# Shaping a nanobody against a Paenibacillus DUF1934 protein

An arginine stands among the methionines, isoleucines and tyrosines on one face of a DUF1934 domain-containing protein from Paenibacillus. This face, built mostly of strands, is our target, and the binder is a nanobody. All structures and effects described here come from computation, not from experiment.

Target sequence: MHKPEAAPAPRPPVKVAVTVESRGGGQRTAYRTQGDWYDKGDRSFIRYAEPAKEYGRTTTIVNIGPASVKILRQGDIRSDMTFVQGELRIGYYETAQGRMELAVRTRSVRDTWSSARTGSAARVRRGAVELAYDLEVAGERAGTYHVKLTIQEELSS

Starting nanobody: EVQLVESGGGLVQAGGSLRLSCAASGRTSGLFDIGWFRQAPGKERTFVARITSDGRYTYYADSVKGRFTISRDNAKNTVYLQMNSLKPEDTAIYYCAAGIEPIGEIAYPYWGQGTQVTVSS

Modelled complex:
């Protein structure tokens, strides 16, 4: 007797190029890396290894939902920041040297999603998350920051 | 609360050396990365060097690589900037700042008052 089939294997994540741009305090930075996009319909998770050496073995997970974004770091640097439009949310930043409270007051949070042709015919999915927030570190105002995280699907060959 | 006090600035001839100190105080001062910035007259403040809170990683602006060395003595809560082969272009007020990197860049909630470095030709 033939069983119809085994349960489908879990869908692999989409490979993406990840760009993180930040400005605040008179500074502007950007970096680019590769990551995985787990598209759950009304929620997306972006997972990538932090590229800078001082992060050691640290993975960042960006959880993008309807009206909220959470950015979690796991590994040698541990942190938790939650962004909800117009709200103050308490998180943390922790290293081997110790732990500090973060106070995040979100001014705006938005995400945009699209697909577009690349070259002659291939369609490439893209997403962006834009955050503007005020930050306090261990009770002291650090400033206002703007972050844009952009993902772009990488088509395999 | 963290307080930062710079010292070691002064007048020096081109080609000479100075060592700046950034003394940090406060309960959580050892948890922060320390950066040095400088501001020349009529210019915006620019990055010079940074050392991580544990002292393992250092970063330098291209204009100072090979000439400046940042170091840290956590037992004394002090960060040093050794400046060698000084040029008149290095003339500026030098500030230290304490920060962490929440997302994509270092956030610096604490700044010192600055120390003047003048390099004569």
């Amino acid at each position: 007797m033939h069983k119809p089939e085994a349960a489908p294997a879990p869908r692999p994540p989409v490979k993406v190029a990840v760009t993180v741009e930040s400005r605040g305090g008179g500074q502007r930075t950007a970096y680019r890396t590769q990551g995985d996009w787990y598209d759950k319909g009304d929620r997306s998770f972006i997972r990538y290894a932090e590229p800078a050496k001082e992060y050691g073995r640290t993975t960042t997970i960006v959880n993008i939902g309807p009206a909220s974004v959470k950015i979690l770091r796991q590994g040698d640097i541990r942190s938790d920041m939650t962004f909800v439009q117009g709200e103050l949310r308490i998180g943390y930043y922790e290293t081997a040297q110790g732990r500090m409270e973060l106070a995040v007051r979100t001014r705006s949070v938005r995400d945009t999603w699209s697909s577009a042709r690349t070259g002659s015919a291939a369609r490439v999915r893209r997403g962006a998350v834009e955050l503007a927030y005020d930050l306090e570190v261990a009770g002291e105002r650090a400033g206002t920051y703007h972050v844009k995280l952009t993902i772009q699907e990488e088509l395999s060959s | 609360e963290v307080q930062l006090v710079e010292s070691g600035g002064g007048l020096v001839q081109a080609g000479g050396s100075l060592r700046l100190s950034c003394a940090a105080s406060g309960r959580t001062s050892g948890l922060f990365d320390i950066g040095w910035f400088r501001q020349a007259p009529g210019k915006e403040r620019t990055f010079v060097a940074r050392i991580t809170s544990d002292g393992r990683y250092t970063y330098y602006a291209d204009s100072v690589k090979g000439r400046f060395t940042i170091s840290r003595d956590n037992a004394k809560n002090t960060v040093y900037l050794q400046m060698n082969s000084l040029k008149p272009e290095d003339t500026a007020i030098y500030y230290c700042a304490a920060g962490i990197e929440p997302i994509g860049e270092i956030a610096y909630p604490y700044w010192g008052q600055g120390t003047q470095v003048t390099v004569s030709s």

Residues are numbered sequentially along each chain, not by an antibody scheme. Every replacement is in the nanobody, and each variant is compared with the baseline, the best design so far.

## I103→W and P109→E

Both positions lie in CDR3. I103 nestles against target I71, M81, F83 and V147, and its backbone hydrogen-bonds to target S22. P109 rests on target E140 and A142. With both replacements, the nanobody is predicted to bind far worse, and the baseline stands.

No reliable pose emerges. Tryptophan may be too bulky for the pocket, or glutamate may repel target E140.

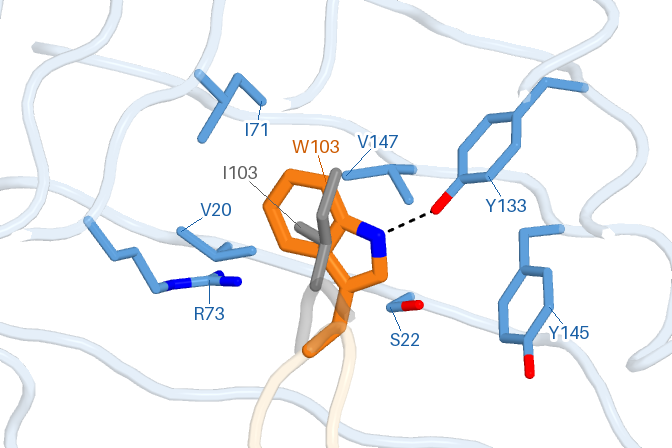
I103→W near target I71, R73 and V147, with the old side chain gray, the new one orange and target residues blue. These views use one predicted model apiece and draw its polar contacts as dashes; the text goes by what most predictions agree on, which may be fewer bonds.

## I106→L and P109→D

In CDR3, I106 only grazes target Q27, while P109 lies against target E140 and A142. The computed verdict is strongly destabilizing for binding, and neither replacement is kept.

Again the pose is uncertain. Both variants with an acid at 109 fare badly, which suggests repulsion from target E140, although neither isolates that replacement.

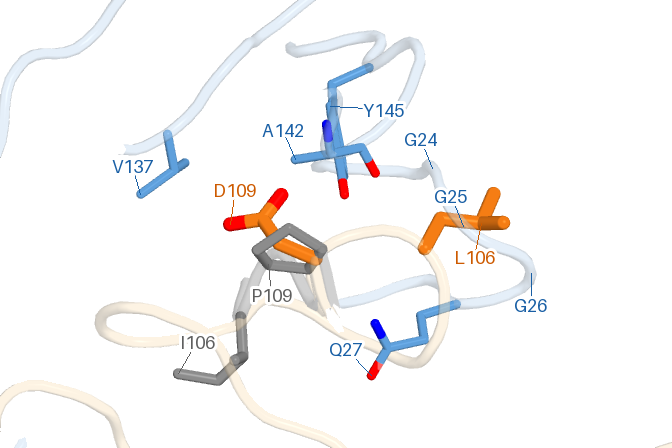
I106→L and P109→D, laid onto the earlier pose, near target Q27, V137 and A142.

## R50→W and Y110→F

R50 in CDR2 forms a salt bridge with target E54, and Y110 in CDR3 leans on target E140. The change is predicted to be about neutral for binding, so the baseline stays.

W50 merely brushes target Y55, while F110 keeps the contact with target E140. Neither the salt bridge nor the tyrosine hydroxyl appears essential.

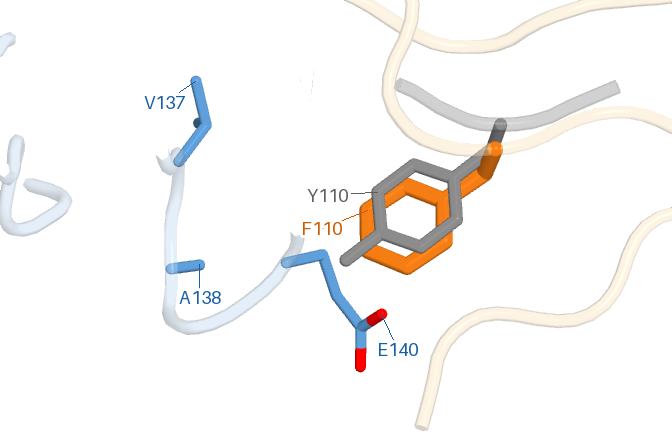
Y110→F beside target V137, A138 and E140.

## E105→Q

E105 in CDR3 hydrogen-bonds to target S22 and the backbone of target R23 and G24, and lies against target T29 and Y145. Against the baseline, this variant ranks higher for predicted binding and takes its place.

Q105 keeps the same contacts, though nanobody I103 loses its backbone bond to target S22. The likely gain is chemical: an amide can make these hydrogen bonds without the cost of stripping water from a charge.

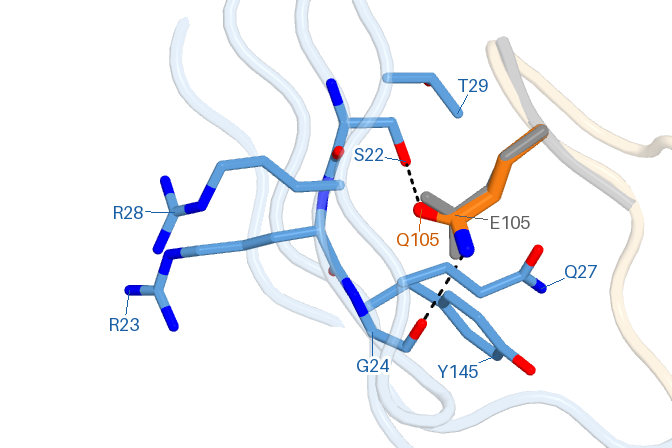
E105→Q among target S22, R23, G24, T29 and Y145.

## I103→E and Y108→V

I103 occupies the hydrophobic pocket around target I71 and M81, while Y108, also in CDR3, skims target Q27, A142 and Y145. Modelled together, the replacements hurt binding greatly and are discarded.

The pose shifts, neither new residue holds a steady contact, and nanobody E101 leaves target Y55. A carboxylate facing a greasy pocket is a plausible cause, though the smaller residue at 108 may contribute.

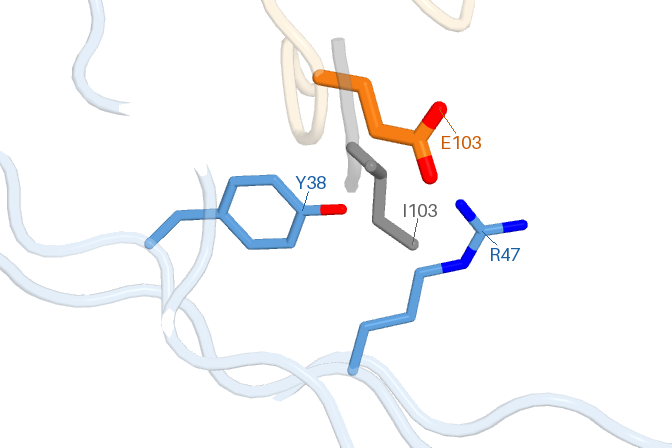
I103→E, with the old binder laid onto the new pose, near target Y38 and R47.

## P102→I and I103→P

P102 in CDR3 touches target M81 and L135 and makes a backbone hydrogen bond to target R73; I103 sits in the adjoining pocket. With the two exchanged, the interface is predicted to bind better, and this becomes the baseline.

I102 reaches target Y145, and P103 covers target I71 and M81. In CDR2, R56 gains a salt bridge with target D76, while R50 trades its own for a hydrogen bond to the backbone of target E54. Moving the proline may give the loop a better-fitting bend, but the credit belongs to the pair.

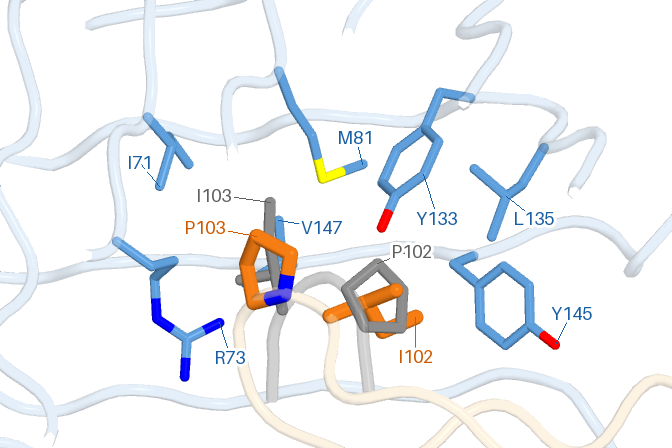
P102→I and I103→P near target I71, R73, M81 and Y145.

## D54→P

D54 in CDR2 makes only glancing contact with target Q97. The computed verdict is neutral for binding, and the baseline is unchanged.

P54 settles against the same glutamine, so this peripheral position probably contributes little either way.

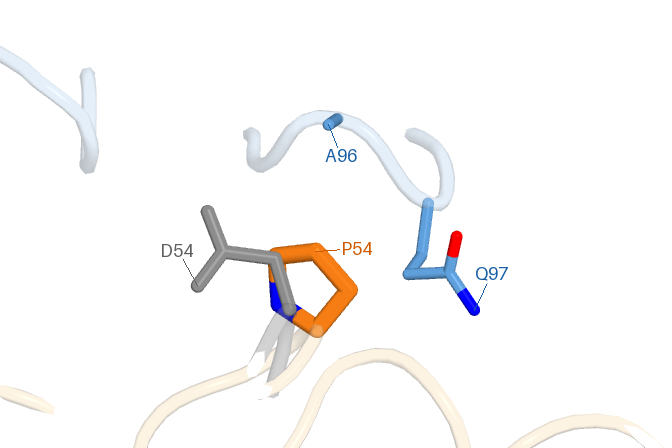
D54→P beside target A96 and Q97.

## R50→S and P103→I

R50 hydrogen-bonds to the backbone of target E54, and P103 rests on target I71 and M81. The change is predicted to hurt binding and is dropped.

S50 has no lasting contact, and I103 touches target I71, R73 and V147 but not M81. Since R50 was replaced earlier without evident cost, losing the proline may matter more, but this variant cannot separate the two.

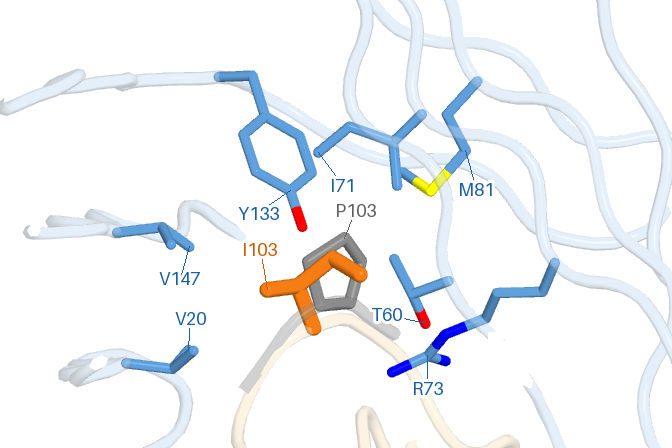
P103→I near target I71, R73, M81 and V147.

## L31→I and F32→Y

In CDR1, L31 lies on target Q97, G98 and M100, and F32 on target M100 and V137. The variant ranks about level with the baseline for predicted binding and is not adopted.

I31 additionally reaches target Y93 and R99, and Y32 keeps the phenylalanine's partners, while nanobody E101 loses a salt bridge with target R73. Similar size and shape seem to preserve the fit.

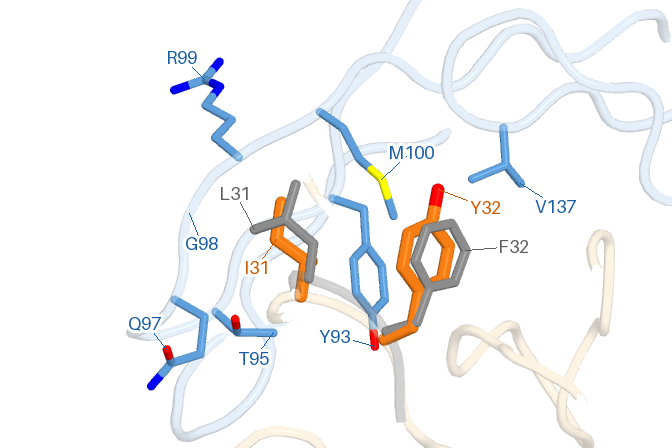
L31→I and F32→Y near target Y93, Q97, M100 and V137.

## S53→Q and P109→I

S53 in CDR2 scarcely reaches target T95 and Q97, and P109 touches target A142. In the model, the replacements help binding, and both enter the baseline.

Q53 lies against target T95, as nanobody L31 now does, and I109 spans target V137 and A142. Either longer side chain could be filling unused space, with isoleucine well suited to its nonpolar neighbors.

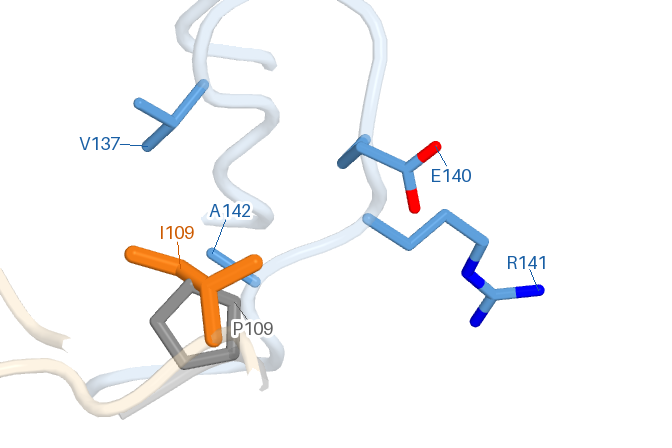
P109→I beside target V137, E140 and A142.

## L31→D and F32→T

L31 covers target T95, Q97, G98 and M100, and F32 presses on the same methionine. This variant is expected to bind worse, so the baseline remains.

D31 hydrogen-bonds to target T95 and the backbone of target G98, but T32 hardly reaches target M100. The new polar bonds apparently do not repay the lost hydrophobic cover.

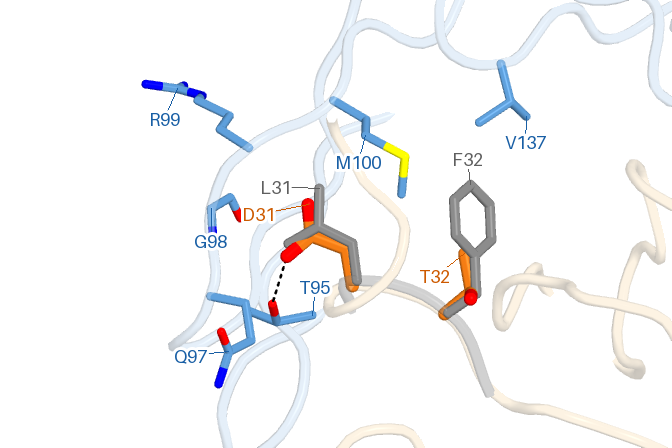
L31→D and F32→T near target T95, G98 and M100.

## Y57→W

Nanobody Y57, in CDR2, rests on target G56. The computed verdict is neutral for binding, and tyrosine stays.

Tryptophan adds contact with target R57 and a hydrogen bond to target D76. These additions do not explain the unchanged outcome; more contacts need not mean a better design.

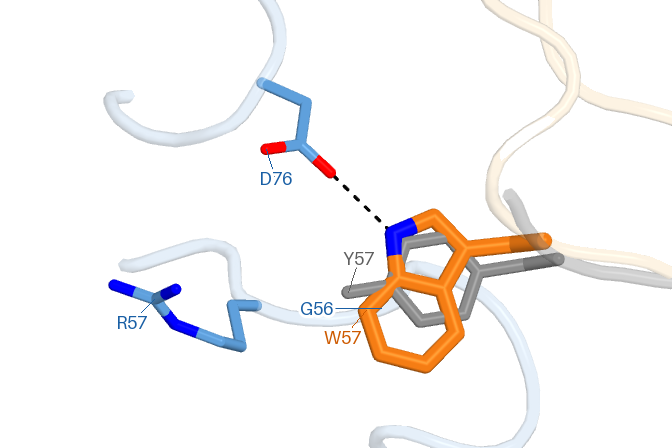
Y57→W beside target G56, R57 and D76.

## F32→Q and Q105→K

F32 touches target M100. Q105 hydrogen-bonds to target S22, G24 and Y55 and lies against target Y145. The change is predicted to hurt binding severely and is rejected.

Q32 bonds to target Y93 instead, and nanobody L31 loses hold of target T95, Q97 and G98. K105 keeps the bond to target G24 but not the others. Lost packing and a renewed charge at 105 may both be responsible.

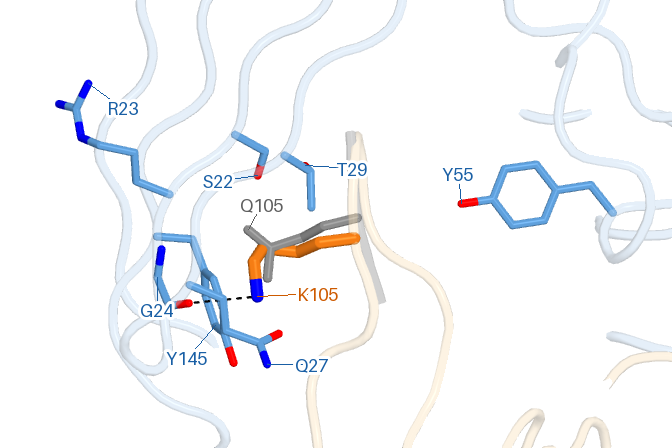
Q105→K among target S22, G24, Q27, Y55 and Y145.

## F32→V

Here F32, which lies on target M100, is replaced alone. The variant ranks below the baseline for predicted binding, so phenylalanine is retained.

Valine only just reaches the methionine, and nanobody L31 slips from target T95. Being hydrophobic seems insufficient: of the residues tried, only the other aromatic, tyrosine, appears in a variant that holds level.

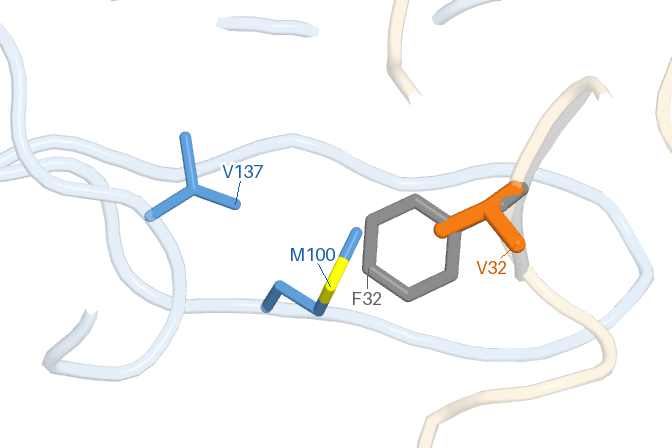
F32→V near target M100 and V137.

## G104→D

G104 in CDR3 hydrogen-bonds through its backbone to target T29. When modelled, the replacement hurts binding, and glycine remains.

D104 gains a salt bridge with target R73 and hydrogen bonds to target Y31 and Y48, but also approaches the like charge of target E50. Repulsion, burial of the charge or loss of glycine's flexibility could outweigh those bonds.

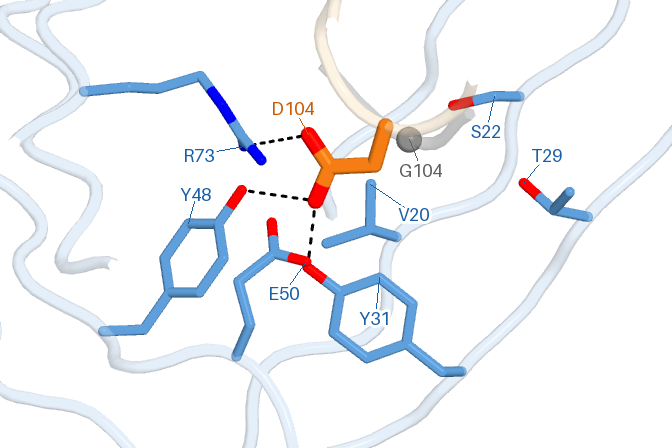
G104→D among target T29, Y31, Y48, E50 and R73.

## I100→F and Y110→D

In CDR3, I100 contacts target Y93 and V137, and Y110 contacts target E140. This variant is predicted to bind far worse and is set aside.

F100 extends to target M100, L102 and L135, but nanobody E101 loses its backbone bond to target Y93, and D110 finds no stable partner. The ring may crowd the loop, or target E140 may repel the aspartate.

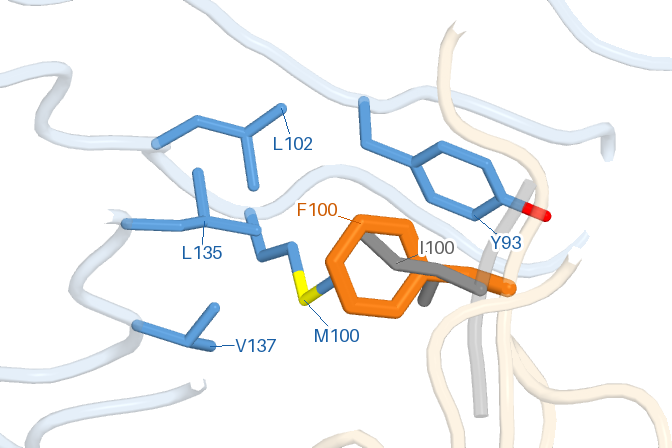
I100→F among target Y93, M100, L102, L135 and V137.

## G30→L

G30 in CDR1 lightly touches target Q97. The computed verdict is neutral for binding, and the baseline holds.

Leucine makes fuller contact with that glutamine, but as at position 54, covering it seems to bring little.

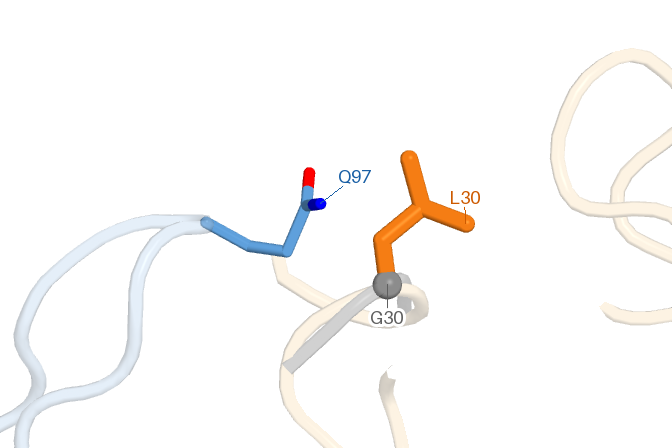
G30→L beside target Q97.

## What this target asks of a binder

The best design carries S53→Q, P102→I, I103→P, E105→Q and P109→I. It is predicted to bind far better than the starting nanobody, and its interface is modelled with confidence.

Final nanobody: EVQLVESGGGLVQAGGSLRLSCAASGRTSGLFDIGWFRQAPGKERTFVARITQDGRYTYYADSVKGRFTISRDNAKNTVYLQMNSLKPEDTAIYYCAAGIEIPGQIAYIYWGQGTQVTVSS

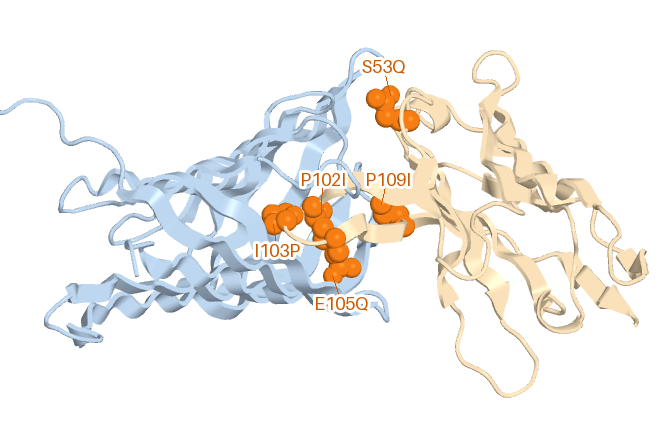
The final complex, with the target pale blue, the nanobody pale orange and side chains that differ from the start as orange spheres.

The predictions favor an interface carried by CDR3. They favor isoleucine and proline at 102 and 103, against target Y145, I71 and M81, followed by glycine at 104 and a neutral amide at 105 to bond with target S22 and G24. The best design also places I100 and I109 on target V137 and pairs E101 with target R73, although position 101 is never varied.

Outside CDR3, the predictions favor an aliphatic residue at 31 and an aromatic ring at 32 over target M100. Q53 on target T95 is supported only in combination with I109. Positions 30, 54 and 57 tolerate the replacements tried.

The predictions disfavor small or polar residues at 32, aspartate at 104 and a charge at 105. Less certainly, because the evidence comes from paired replacements, they argue against bulk or charge at 103, a ring at 100, and acids at 109 or 110 near target E140.